# Antibody Fv variants against a gamma-butyrobetaine hydroxylase-like domain

The target is the gamma-butyrobetaine hydroxylase-like N-terminal domain-containing protein from Acidobacteriota.

Target sequence: MPPFPVKIKIAAGNDTLAAEWSDGHASVYPYAYLRGRCPCAMCMDKQAGPPMPESPLPMFGKSRLALQKAELVGRYAVQLFWSDGHASGIYSFEYLRELCPCEVCAARAPAGSAG

Starting Fv, with each chain numbered sequentially: VH: EVQLVQSGAEVKKPGESLKISCKGSGYTFTNSYIGWVRQMPGKGLEWMGIIYIYNSASRYSPSFQGQVTISADKSITTAYLQWSSLKASDTAMYYCARMDLFKTIGFDHWGQGTLVTVSS VL: DIVMTQTPLSSPVTLGQPASISCRSSQSVVDDFGFNFLYWLQQRPGQPPRLLIYEASTRFSGVPDRFSGSGAGTDFTLKISRVEAEDVGVYYCMQDYLQPYTFGGGTKVEIK

All structures and outcomes here are computed predictions, not measurements.

## Step 1: light-chain Y101L

Light-chain Y101, in CDR-L3, rests against target G13 and hydrogen-bonds to its backbone and to target N14. The Y101L variant is dropped, as it is predicted to bind far worse than the starting design.

The model cannot place this variant on the target with confidence. Leucine has neither the ring nor the hydroxyl of tyrosine, so it probably cannot hold this polar loop.

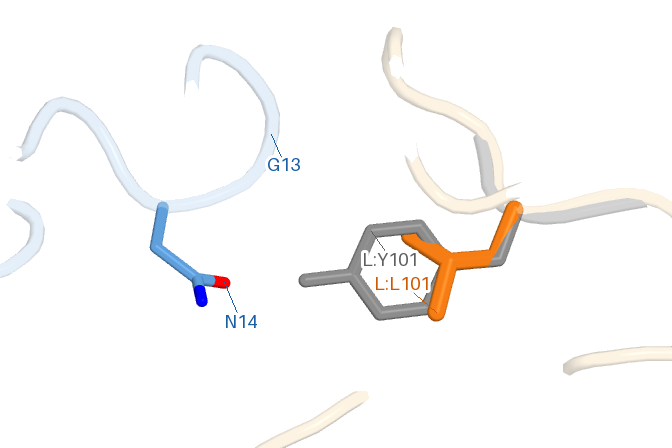
Light-chain Y101L laid onto the earlier pose near target G13 and N14, with the old side chain gray, the new one orange and target residues blue. In every panel, a dashed line is a polar contact in that particular model; the text goes by what most predictions agree on, which may be fewer bonds.

## Step 2: heavy-chain F102P

Heavy-chain F102, in CDR-H3, lies against target A26, V28 and C102. Against the target, the F102P form is predicted to perform better than the running best, and it is carried forward.

Proline only grazes target A26, while light-chain F37 gains a contact with target K9. These contacts do not readily explain the improvement. One possibility is that proline stiffens CDR-H3 in a suitable shape.

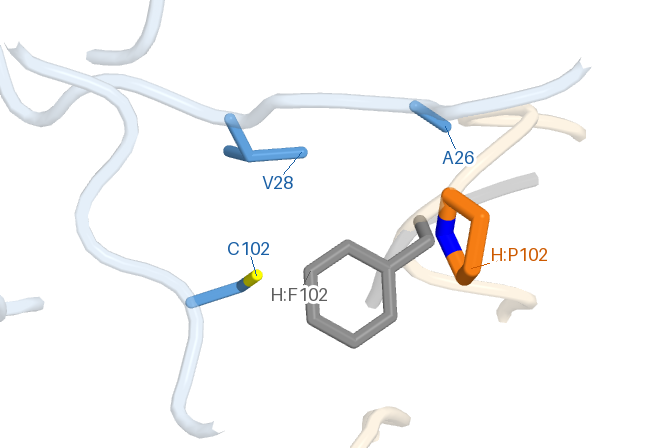
Heavy-chain F102P beside target A26, V28 and C102.

## Step 3: light-chain F37Y and Y97R

Light-chain F37, in CDR-L1, contacts target K9, I10 and A11. Light-chain Y97, in CDR-L3, touches target A12 and shares a backbone-to-backbone hydrogen bond with target G13. With F37Y and Y97R on the binder, predicted affinity falls far below that of the running best, and neither is kept.

No reliable binding geometry emerges. The added hydroxyl may crowd a snug site, or arginine may be a poor replacement for an aromatic surface. The two effects cannot be separated here.

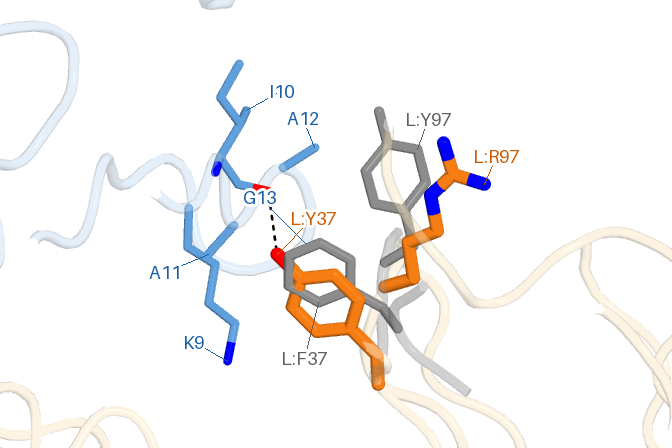
Light-chain F37Y and Y97R with target K9 through G13.

## Step 4: light-chain Y97W

Light-chain Y97, which sits on target A12 and bonds to the target G13 backbone, now changes alone. Y97W is expected to strengthen the complex, and it joins the running best.

Tryptophan keeps both interactions, and the hydrogen bond needs no particular side chain. No new partner accounts for the gain, though the larger ring may cover target A12 more fully.

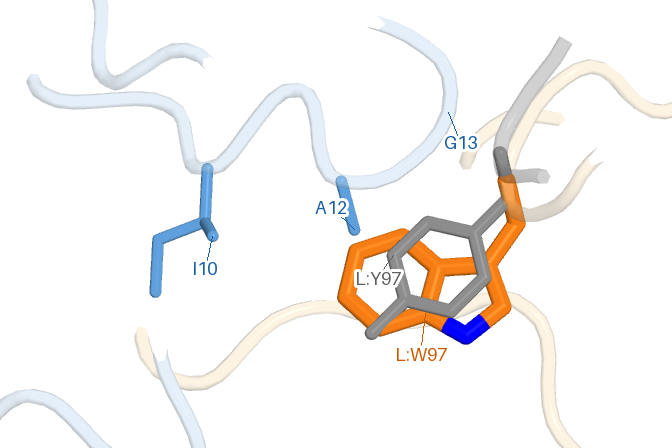
Light-chain Y97W with target I10, A12 and G13.

## Step 5: heavy-chain L101Q

Heavy-chain L101, in CDR-H3, nestles against target V28 and M59. The L101Q variant is discarded, with modelled binding far worse than that of the running best.

Its position on the target is uncertain. Both partners of the leucine are hydrophobic, so a polar amide would probably give up water there without finding hydrogen bonds in return.

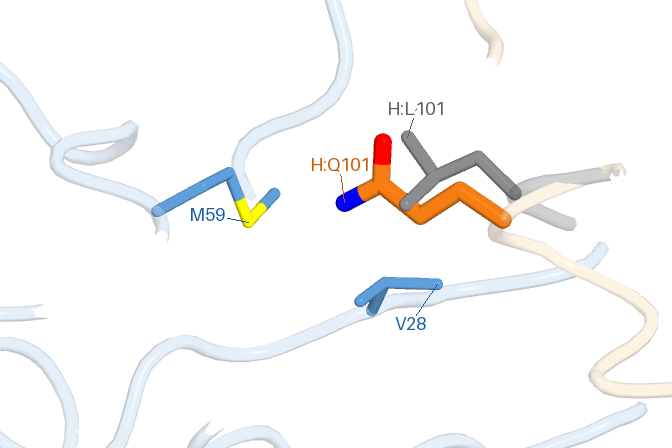
Heavy-chain L101Q laid onto the earlier pose, with target V28 and M59.

## Step 6: heavy-chain T104N

Heavy-chain T104, in CDR-H3, hydrogen-bonds through its own backbone to target K9. The T104N form is predicted to perform worse against the target than the running best, so threonine stays.

Asparagine retains that bond and reaches target A18. However, heavy-chain L101 loses target M59, and light-chain Y101 loses its bond to the target G13 backbone. The new side chain may shift the Fv enough to cost more elsewhere than it adds locally.

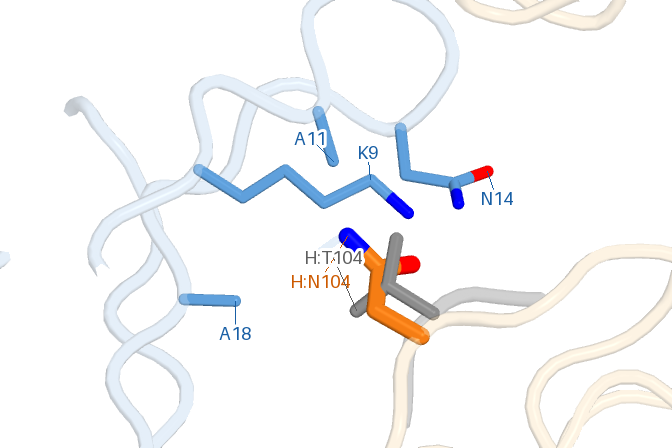
Heavy-chain T104N among target K9, A11, N14 and A18.

## Step 7: light-chain D31N

Light-chain D31, in CDR-L1, touches target I10 and hydrogen-bonds to its backbone. With D31N on the binder, computed affinity drops sharply relative to the running best, which stays as it is.

The prediction gives no trustworthy arrangement of the complex. Asparagine is nearly the same size as aspartate, which suggests that the negative charge or the pair of accepting oxygens matters beside this target strand.

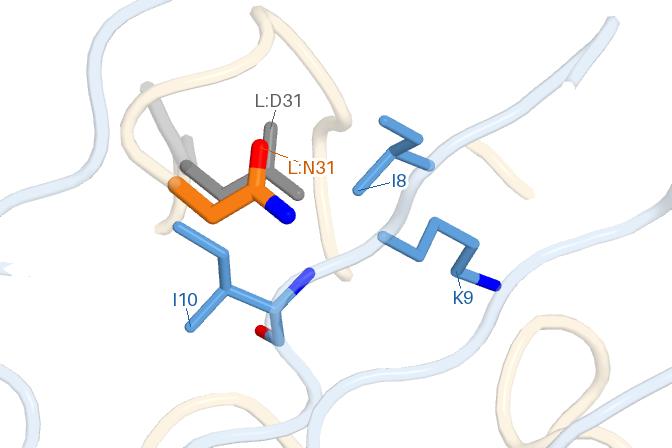
Light-chain D31N laid onto the earlier pose, with target I8, K9 and I10.

## Step 8: light-chain D31I

The same light-chain D31, bonded to the backbone of target I10, becomes isoleucine. D31I is expected to weaken the complex greatly and is not kept.

Again the Fv cannot be placed reliably. A hydrophobic group might seem suited to target I10, but it cannot make the hydrogen bond. Both substitutions at this position point to a need for the carboxylate.

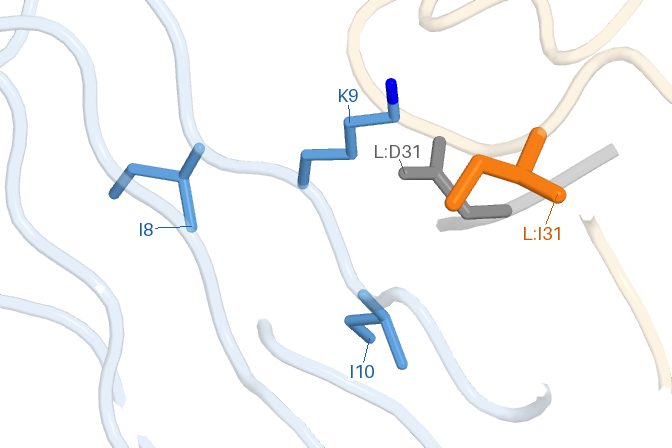
Light-chain D31I beside target I8, K9 and I10.

## Step 9: light-chain D32E

Light-chain D32, in CDR-L1, contacts target I10 and K69 and hydrogen-bonds to the backbone of target A70. The D32E variant is dropped, being predicted to bind far worse than the running best.

Glutamate keeps only the target K69 contact, and a gain between heavy-chain A57 and target F60 does not compensate. Since the charge is unchanged, the extra methylene probably carries the carboxylate out of bonding position.

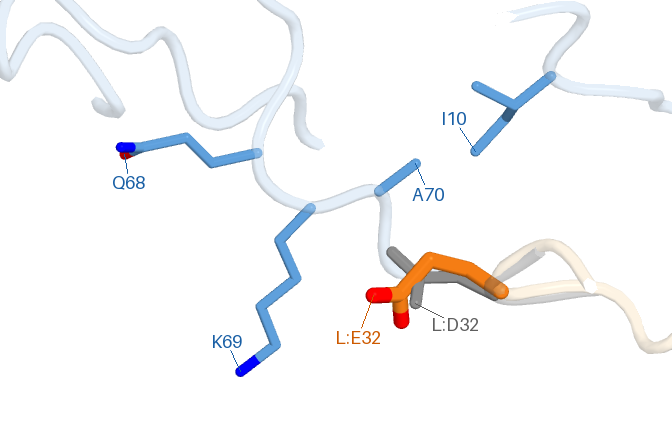
Light-chain D32E with target I10, Q68, K69 and A70.

## Step 10: light-chain Y101L

Y101L returns in a design that now carries heavy-chain F102P and light-chain Y97W. The tyrosine still bonds to target N14 and the G13 backbone. Against the target, this form is predicted to perform far worse than the running best, so tyrosine remains.

Leucine makes no lasting contact, and heavy-chain R59 loses its bond to the target G61 backbone. The same outcome in two backgrounds suggests that this tyrosine is an anchor.

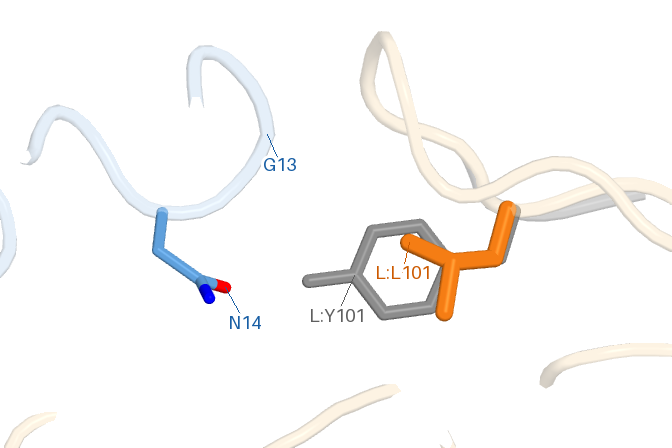
Light-chain Y101L next to target G13 and N14.

## Step 11: light-chain F33L

Light-chain F33, in CDR-L1, covers a hydrophobic patch formed by target I8, I10, A70 and L72. With F33L on the binder, modelled affinity is far below that of the running best, and phenylalanine is retained.

Leucine no longer reaches target L72. Light-chain D32 also loses target I10, and light-chain Y101 loses its contact and bond with target G13. The patch seems to need the full ring, and underfilling it may unsettle neighboring loops.

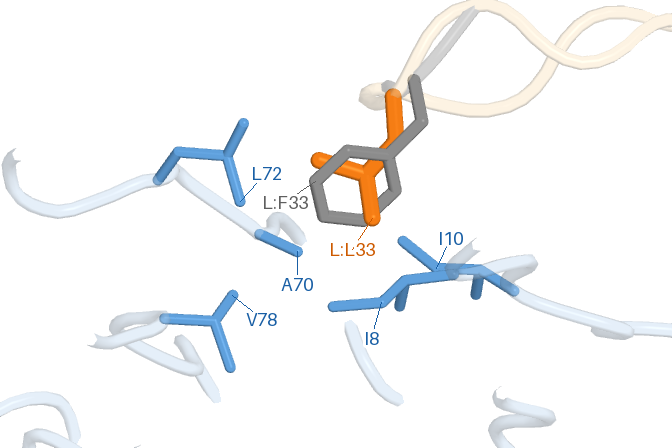
Light-chain F33L among target I8, I10, A70, L72 and V78.

## Step 12: light-chain D32I and Q99T

Light-chain D32 touches target I10 and K69 and bonds to the A70 backbone. Light-chain Q99, in CDR-L3, lies against target G13 and bonds to its backbone. Together, D32I and Q99T are expected to weaken the complex severely, and both are set aside.

The model settles on no dependable complex. Isoleucine cannot replace the aspartate's bond, and threonine may be too short to replace the glutamine's. Either or both could be responsible.

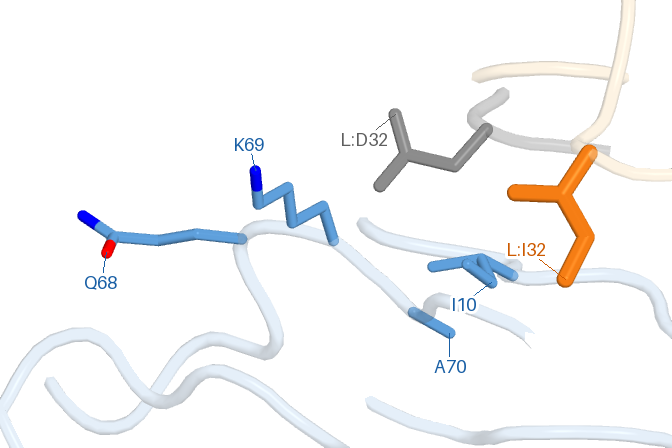
Light-chain D32I with target I10, Q68, K69 and A70.

## Step 13: heavy-chain N55D

Heavy-chain N55, in CDR-H2, only brushes target L57, P58 and M59. The N55D variant brings no appreciable gain or loss in predicted binding, so the running best is unchanged.

Aspartate forms a hydrogen bond to the target M59 backbone. The cost of drawing a charged group away from water may cancel that benefit.

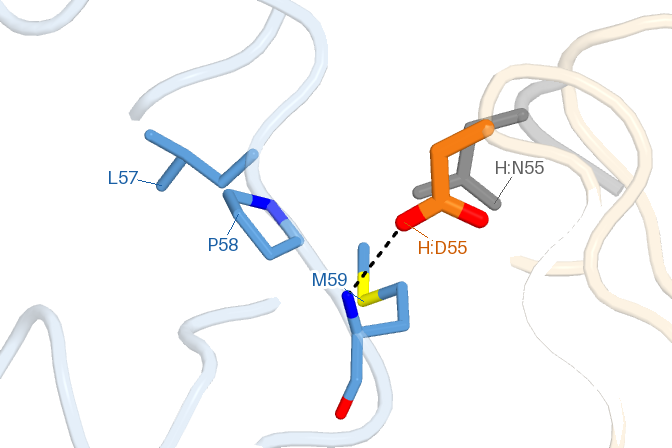
Heavy-chain N55D near target L57, P58 and M59.

## Step 14: heavy-chain Y33G and light-chain F35Y

Heavy-chain Y33, in CDR-H1, contacts target N14 and F60. Light-chain F35, in CDR-L1, lies along target K7, I8 and K9. Against the target, the form with Y33G and F35Y is predicted to perform better than the running best, and both are carried forward.

The new tyrosine keeps the phenylalanine's partners, while glycine has no persistent contact. Heavy-chain Y52 now touches and hydrogen-bonds to target N14, and heavy-chain Y54 meets target P30. Heavy-chain I50 and R59 lose target F60, and heavy-chain Y52 loses target M59. Removing a bulky ring may let CDR-H2 resettle, but neither substitution can be credited alone.

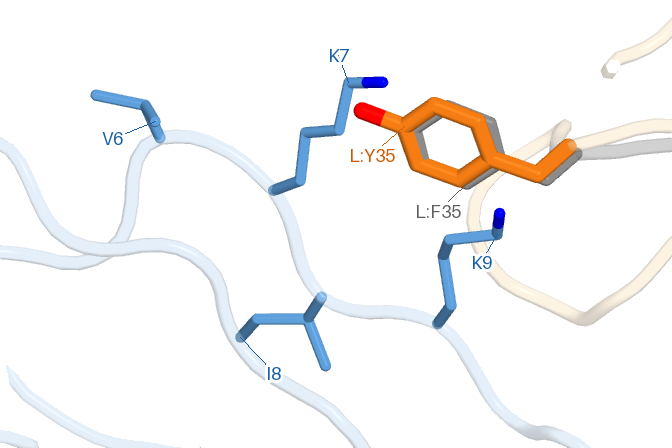
Light-chain F35Y along target V6, K7, I8 and K9.

## Overall best design

The best design carries heavy-chain Y33G and F102P with light-chain F35Y and Y97W. It is predicted to bind far better than the start, with a confidently modelled interface.

Final sequence: VH: EVQLVQSGAEVKKPGESLKISCKGSGYTFTNSGIGWVRQMPGKGLEWMGIIYIYNSASRYSPSFQGQVTISADKSITTAYLQWSSLKASDTAMYYCARMDLPKTIGFDHWGQGTLVTVSS VL: DIVMTQTPLSSPVTLGQPASISCRSSQSVVDDFGYNFLYWLQQRPGQPPRLLIYEASTRFSGVPDRFSGSGAGTDFTLKISRVEAEDVGVYYCMQDWLQPYTFGGGTKVEIK

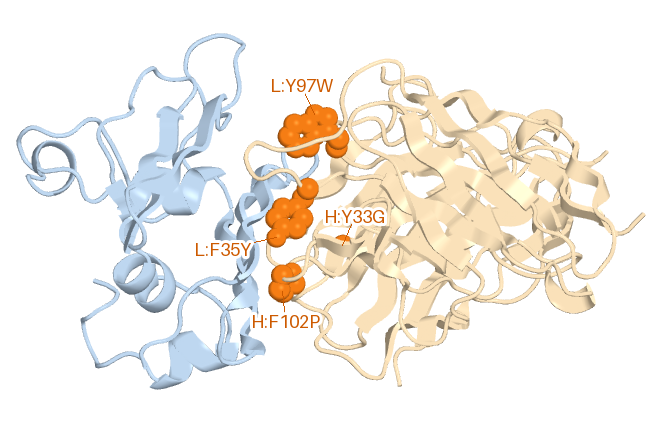
The whole final complex, with the target pale blue, the binder pale orange and side chains that differ from the start as orange spheres.

## What this target wants from a binder

The predictions favor a light chain that grips target K7 through N14 and the patch around target A70 and L72. In CDR-L1, that means short carboxylates at D31 and D32 for bonds to the target backbone, and aromatic rings at 33, 35 and 37. In CDR-L3, W97, Q99 and Y101 hold the loop around target G13. Light-chain E55 pairs with target K7 and K9, and heavy-chain R59 with target D15, though no substitution tests these salt bridges.

On the heavy chain, the predictions favor hydrophobic L101 and compact P102 by target V28, and threonine over asparagine at 104. Glycine at heavy-chain 33 is supported only alongside light-chain F35Y.

They disfavor neutralizing light-chain D31, lengthening light-chain D32, replacing light-chain F33 or Y101 with leucine, and making heavy-chain L101 polar. An added contact or hydrogen bond does not by itself improve predicted binding, especially when existing anchors loosen.